# Designing a nanobody against a Prevotellaceae helix-turn-helix regulator

The target was a helix-turn-helix transcriptional regulator from Prevotellaceae, possibly a single domain of the protein.

Target sequence: MSDEDWKELADTVEKTIPNFIPRLKNKLNDKDYQICLLIRLGFTTSLIARLLGLSDAAISKSRKTMLKKLCGKIGKPKDFDKYVLQIQ

Starting nanobody, numbered sequentially along the chain: QVQLVESGGGLVQAGGSLRLSCGASGTNLSDYILGWYRQASGKQRELVASILPDGAKAYADSVKGRFTISRDNAKNTVYLQMNSLKPEDTAVYYCKALTFEDDELKRYWGQGTQVTVSS

All structures and binding effects here were computed rather than measured, and could be mistaken.

## Across the CDR loops

The first candidate combined I33M in CDR1, A56R in CDR2 and D103P in CDR3, and these changes were predicted to hurt binding. M33 kept the contact with the target's L41 and reached its L9 and T12, while R56 settled against target Q88. Proline at 103 gave up a salt bridge to target R50, although the binder's D102 formed one instead. The binder's F100 also lost touch with target L9 and L38. No single mutation could be blamed, and the starting design remained the current lead.

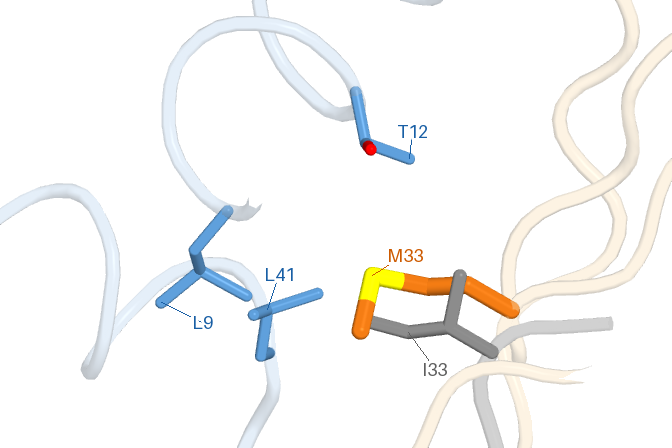
I33M beside target L9, T12 and L41, with the old side chain in gray, the new one in orange and target residues in blue. The close-ups each come from a single predicted structure, whose polar contacts are dashed; the discussion ignores those that don't recur across predictions.

Bearing the P53I substitution in CDR2, the binder was predicted to bind the target more strongly. Proline had only grazed target L41. Isoleucine rested against F43, in a target loop, and the binder's I33 now met that ring too. Gathering hydrophobic side chains around the phenylalanine probably explained the gain, and this candidate became the current lead.

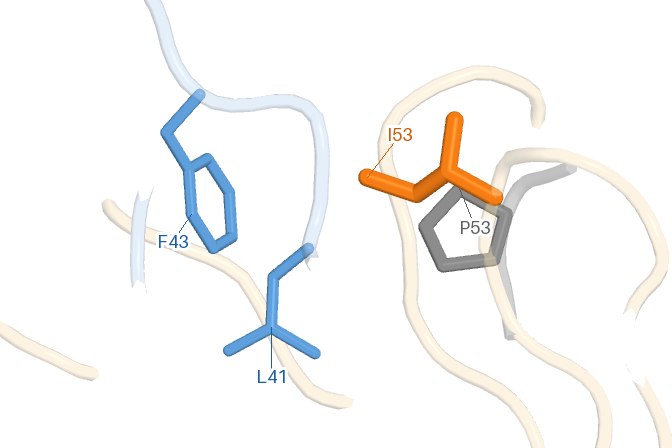
P53I with target L41 and F43.

Predicted affinity following I53W, with the current lead as reference, fell sharply. Tryptophan lay against target L41 and G42 and made a hydrogen bond to the backbone of R40, but it left F43. The binder's I33 lost F43 as well, and its F100 lost target L38 and L47. The bulky ring seemed to unsettle the surrounding hydrophobic packing, so I53 stayed.

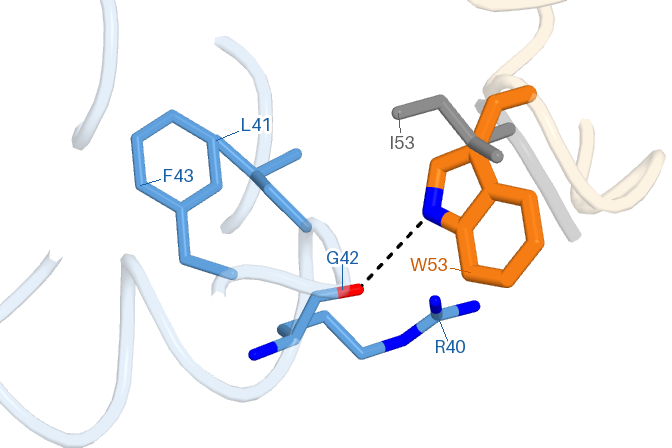
I53W with target R40, L41, G42 and F43.

What E104K in CDR3 did to computed binding was essentially nothing. Neither glutamate nor lysine held a steady contact with the target, which probably explained why reversing the charge mattered so little. The mutation was not kept.

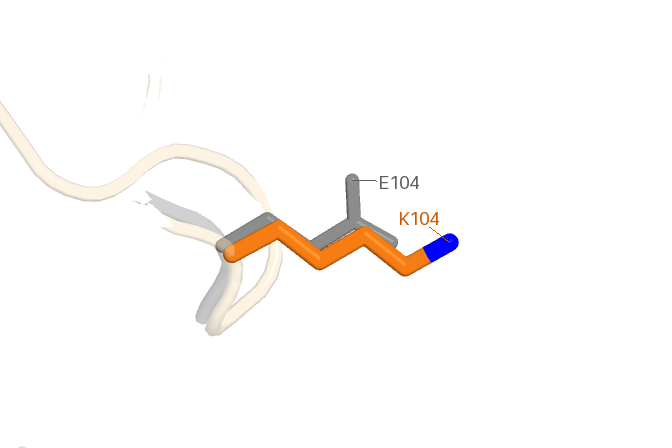
E104K, with no target residue near enough to be drawn.

The candidate carrying L52I and A58N in CDR2 and F100I in CDR3 was predicted to bind more avidly than the current lead. I52 kept target T16 and traded I17 for L41, while N58 added K15 to the T16 contact that alanine had made. The smaller I100 touched fewer target residues than phenylalanine but retained the hydrophobic group of F43, L47 and L51.

Elsewhere, backbone hydrogen bonds appeared from binder I53 to target L41 and from binder D103 to target M1. D103 no longer leaned on target R50, and the binder's D54 reached target L85. The loops may have seated more snugly, though no mutation could be credited alone. All three were carried forward.

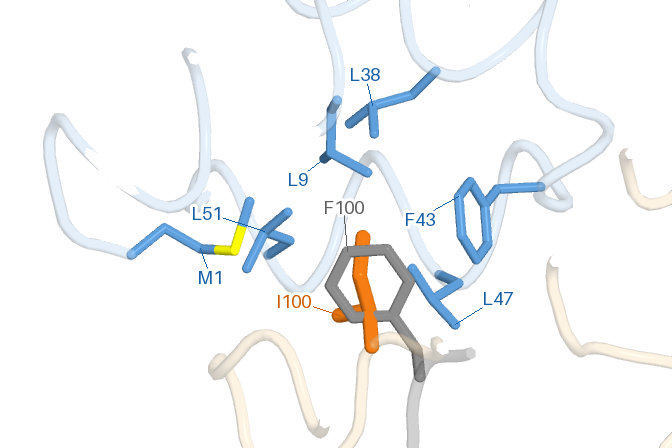
F100I with target M1, L9, L38, F43, L47 and L51.

## CDR3 and the target's N-terminal helix

The L98K change was neutral for predicted binding. Leucine had rested on target E8, and lysine kept that contact while adding a salt bridge to E8 and a hydrogen bond to target T12. With the binder's K96 and R107 already paired to E8, another positive charge may have offered little beyond the cost of stripping away its water. L98 stayed.

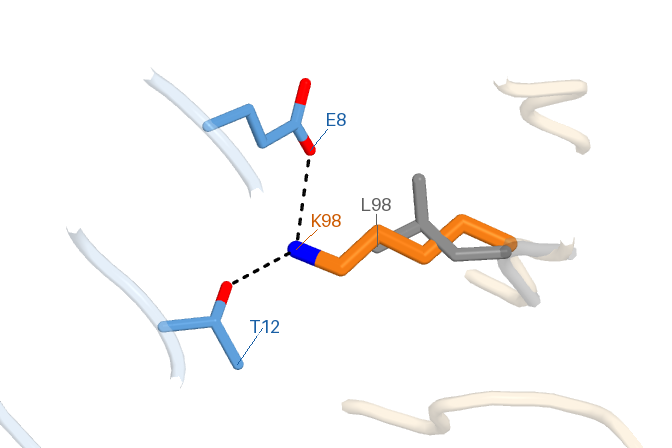
L98K with target E8 and T12.

Bearing K96H, the binder was expected to bind with about the same strength. Histidine only brushed target E8, where lysine had formed a salt bridge, and the binder's R107 stopped packing against E8. The K96 bridge therefore looked dispensable, perhaps because R107 still supplied a countercharge. The current lead was unchanged.

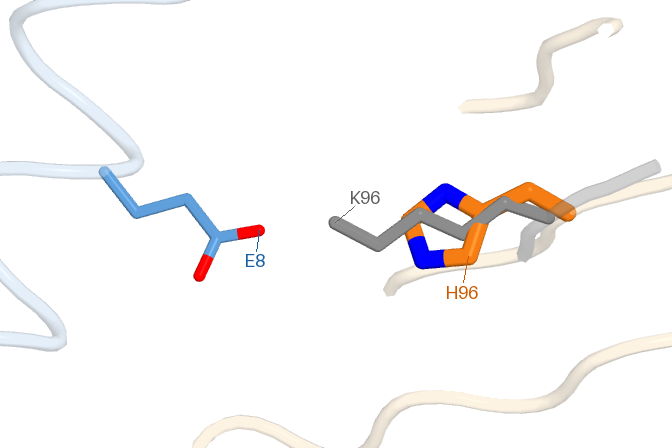
K96H with target E8.

Modelled affinity following I52T, L98M and D103L together decreased. The smaller, more polar T52 held target L41 but lost T16, while M98 sat on target E8 much as leucine had. L103 packed against target R50 and L51 but lacked the backbone hydrogen bond to M1. In CDR2, D54 let go of target R40 and L85, and N58 exchanged target K15 for I17. The cost could have come from either loop, and none of these mutations was kept.

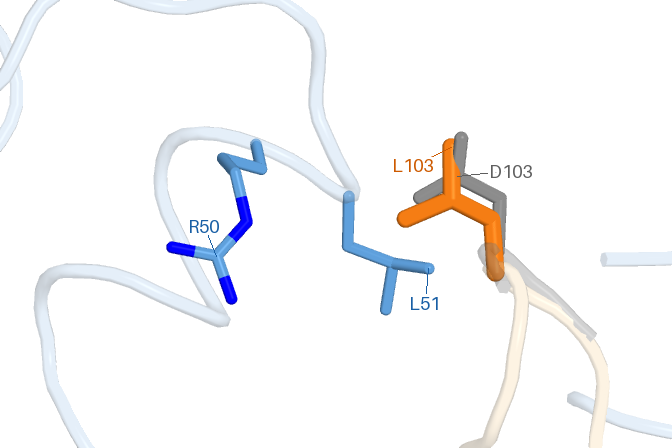
D103L with target R50 and L51.

What L105R did to predicted binding, relative to the current lead, was reduce it greatly. Leucine had lain along the target helix against D5, E8 and L9. Arginine formed salt bridges with D5 and E8 but no longer packed on E8 or L9, and nearby the binder's D103 lost target M1 and L51. Despite the acidic surroundings, this position appeared to need nonpolar contact more than charge pairing. L105 stayed.

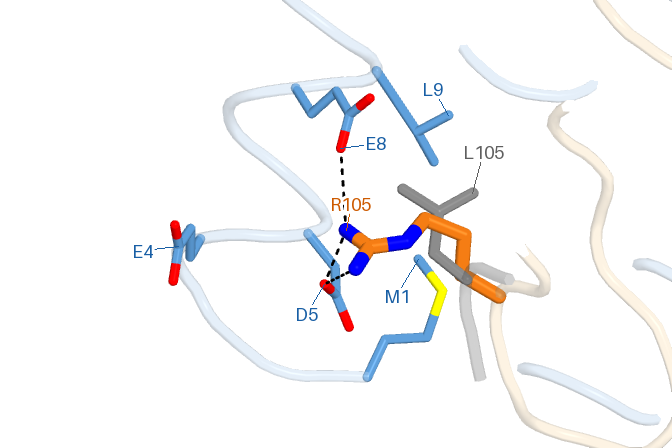
L105R with target M1, E4, D5, E8 and L9.

## CDR2 beside the target's R40 and L41

The D54A candidate was predicted to bind more avidly than the current lead. Aspartate had formed a salt bridge with target R40 and touched L85. Alanine gave up both, but its backbone made a hydrogen bond to the backbone of target L41. In CDR3, L105 also gained a backbone hydrogen bond to target D5. A small side chain probably let the two main chains approach each other, which seemed to be worth more than the salt bridge. This candidate became the current lead.

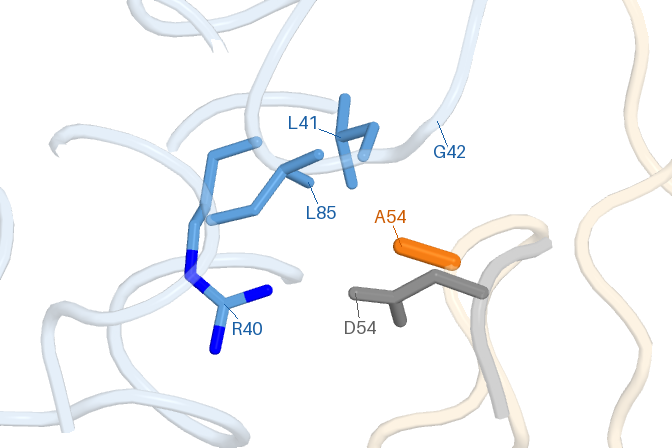
D54A with target R40, L41, G42 and L85.

## The rim of the interface

The E104K change, made in this new background, was neutral for computed binding. Glutamate now skimmed the target's M1 and D5, and lysine did no more than that. Neither seemed close enough to the acidic D5 for charge to count, and E104 stayed.

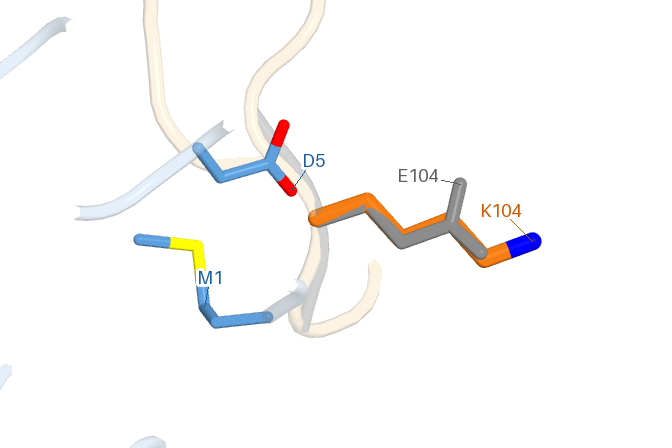
E104K with target M1 and D5.

Bearing E104Y, the binder was predicted to bind with essentially unchanged strength. Tyrosine made the same glancing contact with target M1 and D5 as glutamate, apparently finding no surface to bury its ring against. It was not kept.

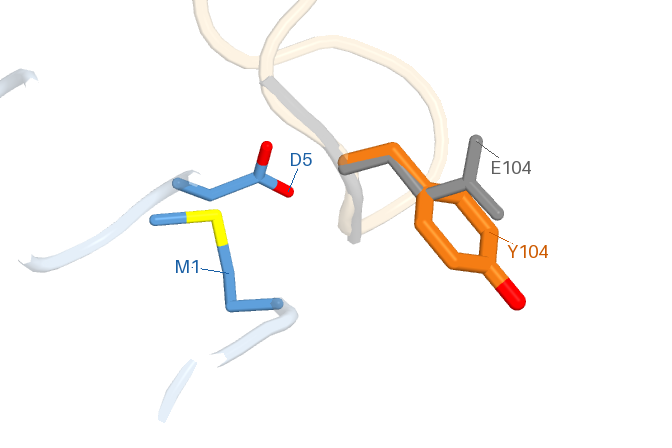
E104Y with target M1 and D5.

Predicted affinity following E104R was maintained. Arginine turned the faint contact with target D5 into a salt bridge. Such pairs often add little at an exposed edge, where water competes for both charges, and that may have been the case here. The current lead kept E104.

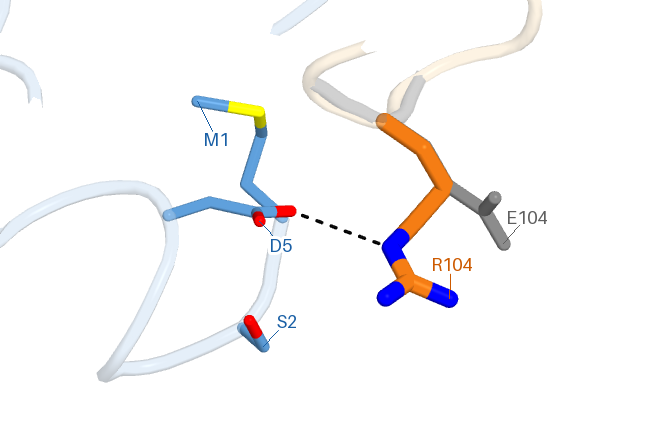
E104R with target M1, S2 and D5.

What D31Y in CDR1 did to modelled binding was next to nothing. Tyrosine, like aspartate, came only marginally into contact with target F43. The position was probably too far out to join the hydrophobic packing there, and D31 stayed.

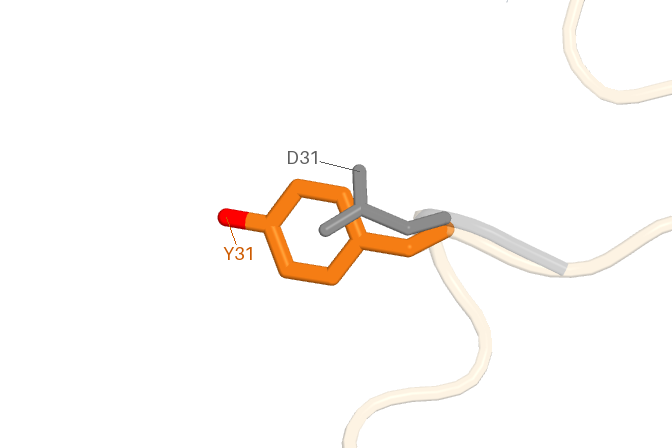
D31Y, with no target residue near enough to be drawn.

## The helix face and the CDR2 loop

The candidate combining D31W, L105N and R107N was predicted to bind far less avidly than the current lead. Its position on the target could not be modelled reliably, so there were no new contacts to interpret. It had removed both the leucine lying against target D5, E8 and L9 and the arginine bridging to D5 and E8. Losing that hold on the helix was a plausible cause, but the mutations were not separated and W31 may have contributed. None was kept.

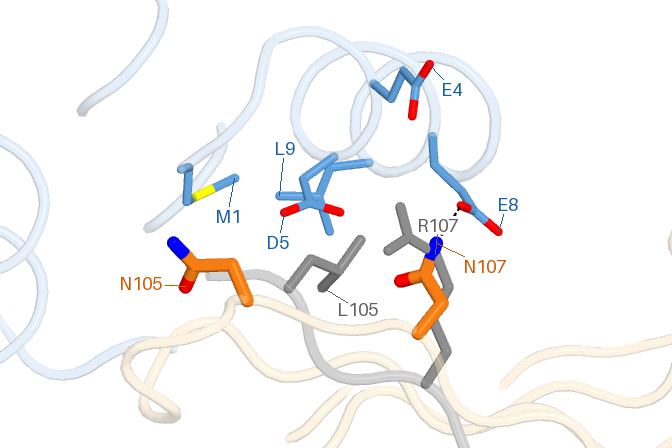
L105N and R107N with target M1, E4, D5, E8 and L9.

The L105K change was predicted to hurt binding badly. Lysine packed against target D5 and E8 and formed salt bridges with both, but it lost L9 and the backbone hydrogen bond to D5. The binder's R107 also lost its bridge to D5, and I100 shifted from target L47 toward L9. As with arginine, new charge pairs apparently could not replace leucine's hydrophobic contact with L9, and L105 stayed.

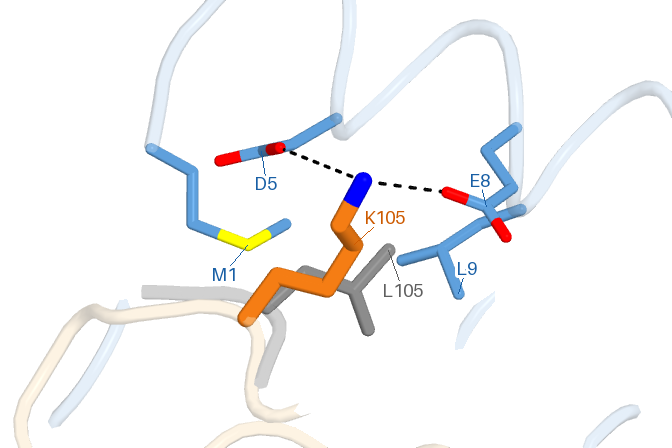
L105K with target M1, D5, E8 and L9.

Bearing A54L, the binder was expected to bind less strongly. Leucine reached target G42 and L85 but forfeited the backbone hydrogen bond to L41. The binder's I52 also lost target T16, and L105 lost its hydrogen bond to target D5. Aspartate at 54 had lacked the L41 bond too, suggesting that larger side chains held the loop away. A54 stayed.

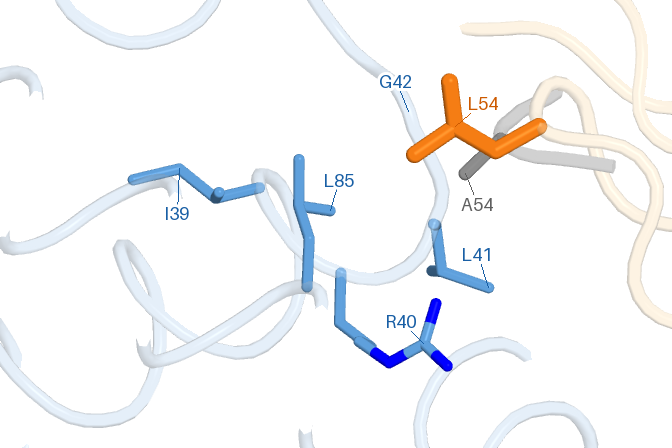
A54L with target I39, R40, L41, G42 and L85.

## What this target wants from a binder

The best design carried L52I, P53I, D54A, A58N and F100I. It was predicted to bind far better than the starting nanobody, with a confidently modelled interface.

Final sequence: QVQLVESGGGLVQAGGSLRLSCGASGTNLSDYILGWYRQASGKQRELVASIIIAGAKNYADSVKGRFTISRDNAKNTVYLQMNSLKPEDTAVYYCKALTIEDDELKRYWGQGTQVTVSS

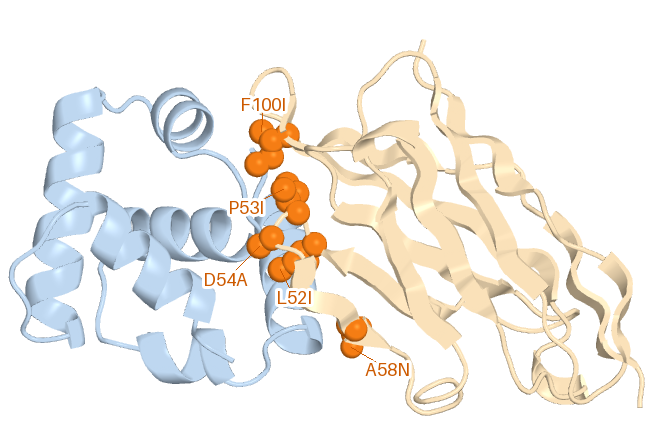
The final complex, with the target in pale blue, the binder in pale orange and side chains that differ from the start as orange spheres.

The predictions favored medium-sized hydrophobic side chains around the target's L41, F43, L47 and L51, supplied by the binder's I33, I52, I53 and I100. Isoleucine at 53 did better than proline and much better than tryptophan. Alanine at 54 was preferred over aspartate or leucine, probably because it let the backbone join that of I53 in hydrogen bonding to target L41. I52, I100 and N58, the last resting on target K15 and T16, were supported only as a group.

On the target's N-terminal helix, the predictions favored leucine at binder position 105, reaching L9, with R107 beside it pairing with D5 and E8. R107 was never changed alone, so its importance was less certain. Binder positions 31, 96, 98 and 104 tolerated the single substitutions tried.

The changes to avoid, by these predictions, were tryptophan at 53, a larger side chain at 54 and a positive charge at 105. Added salt bridges never improved computed binding, whereas the gains came with well-fitted hydrophobic packing and close backbone contact.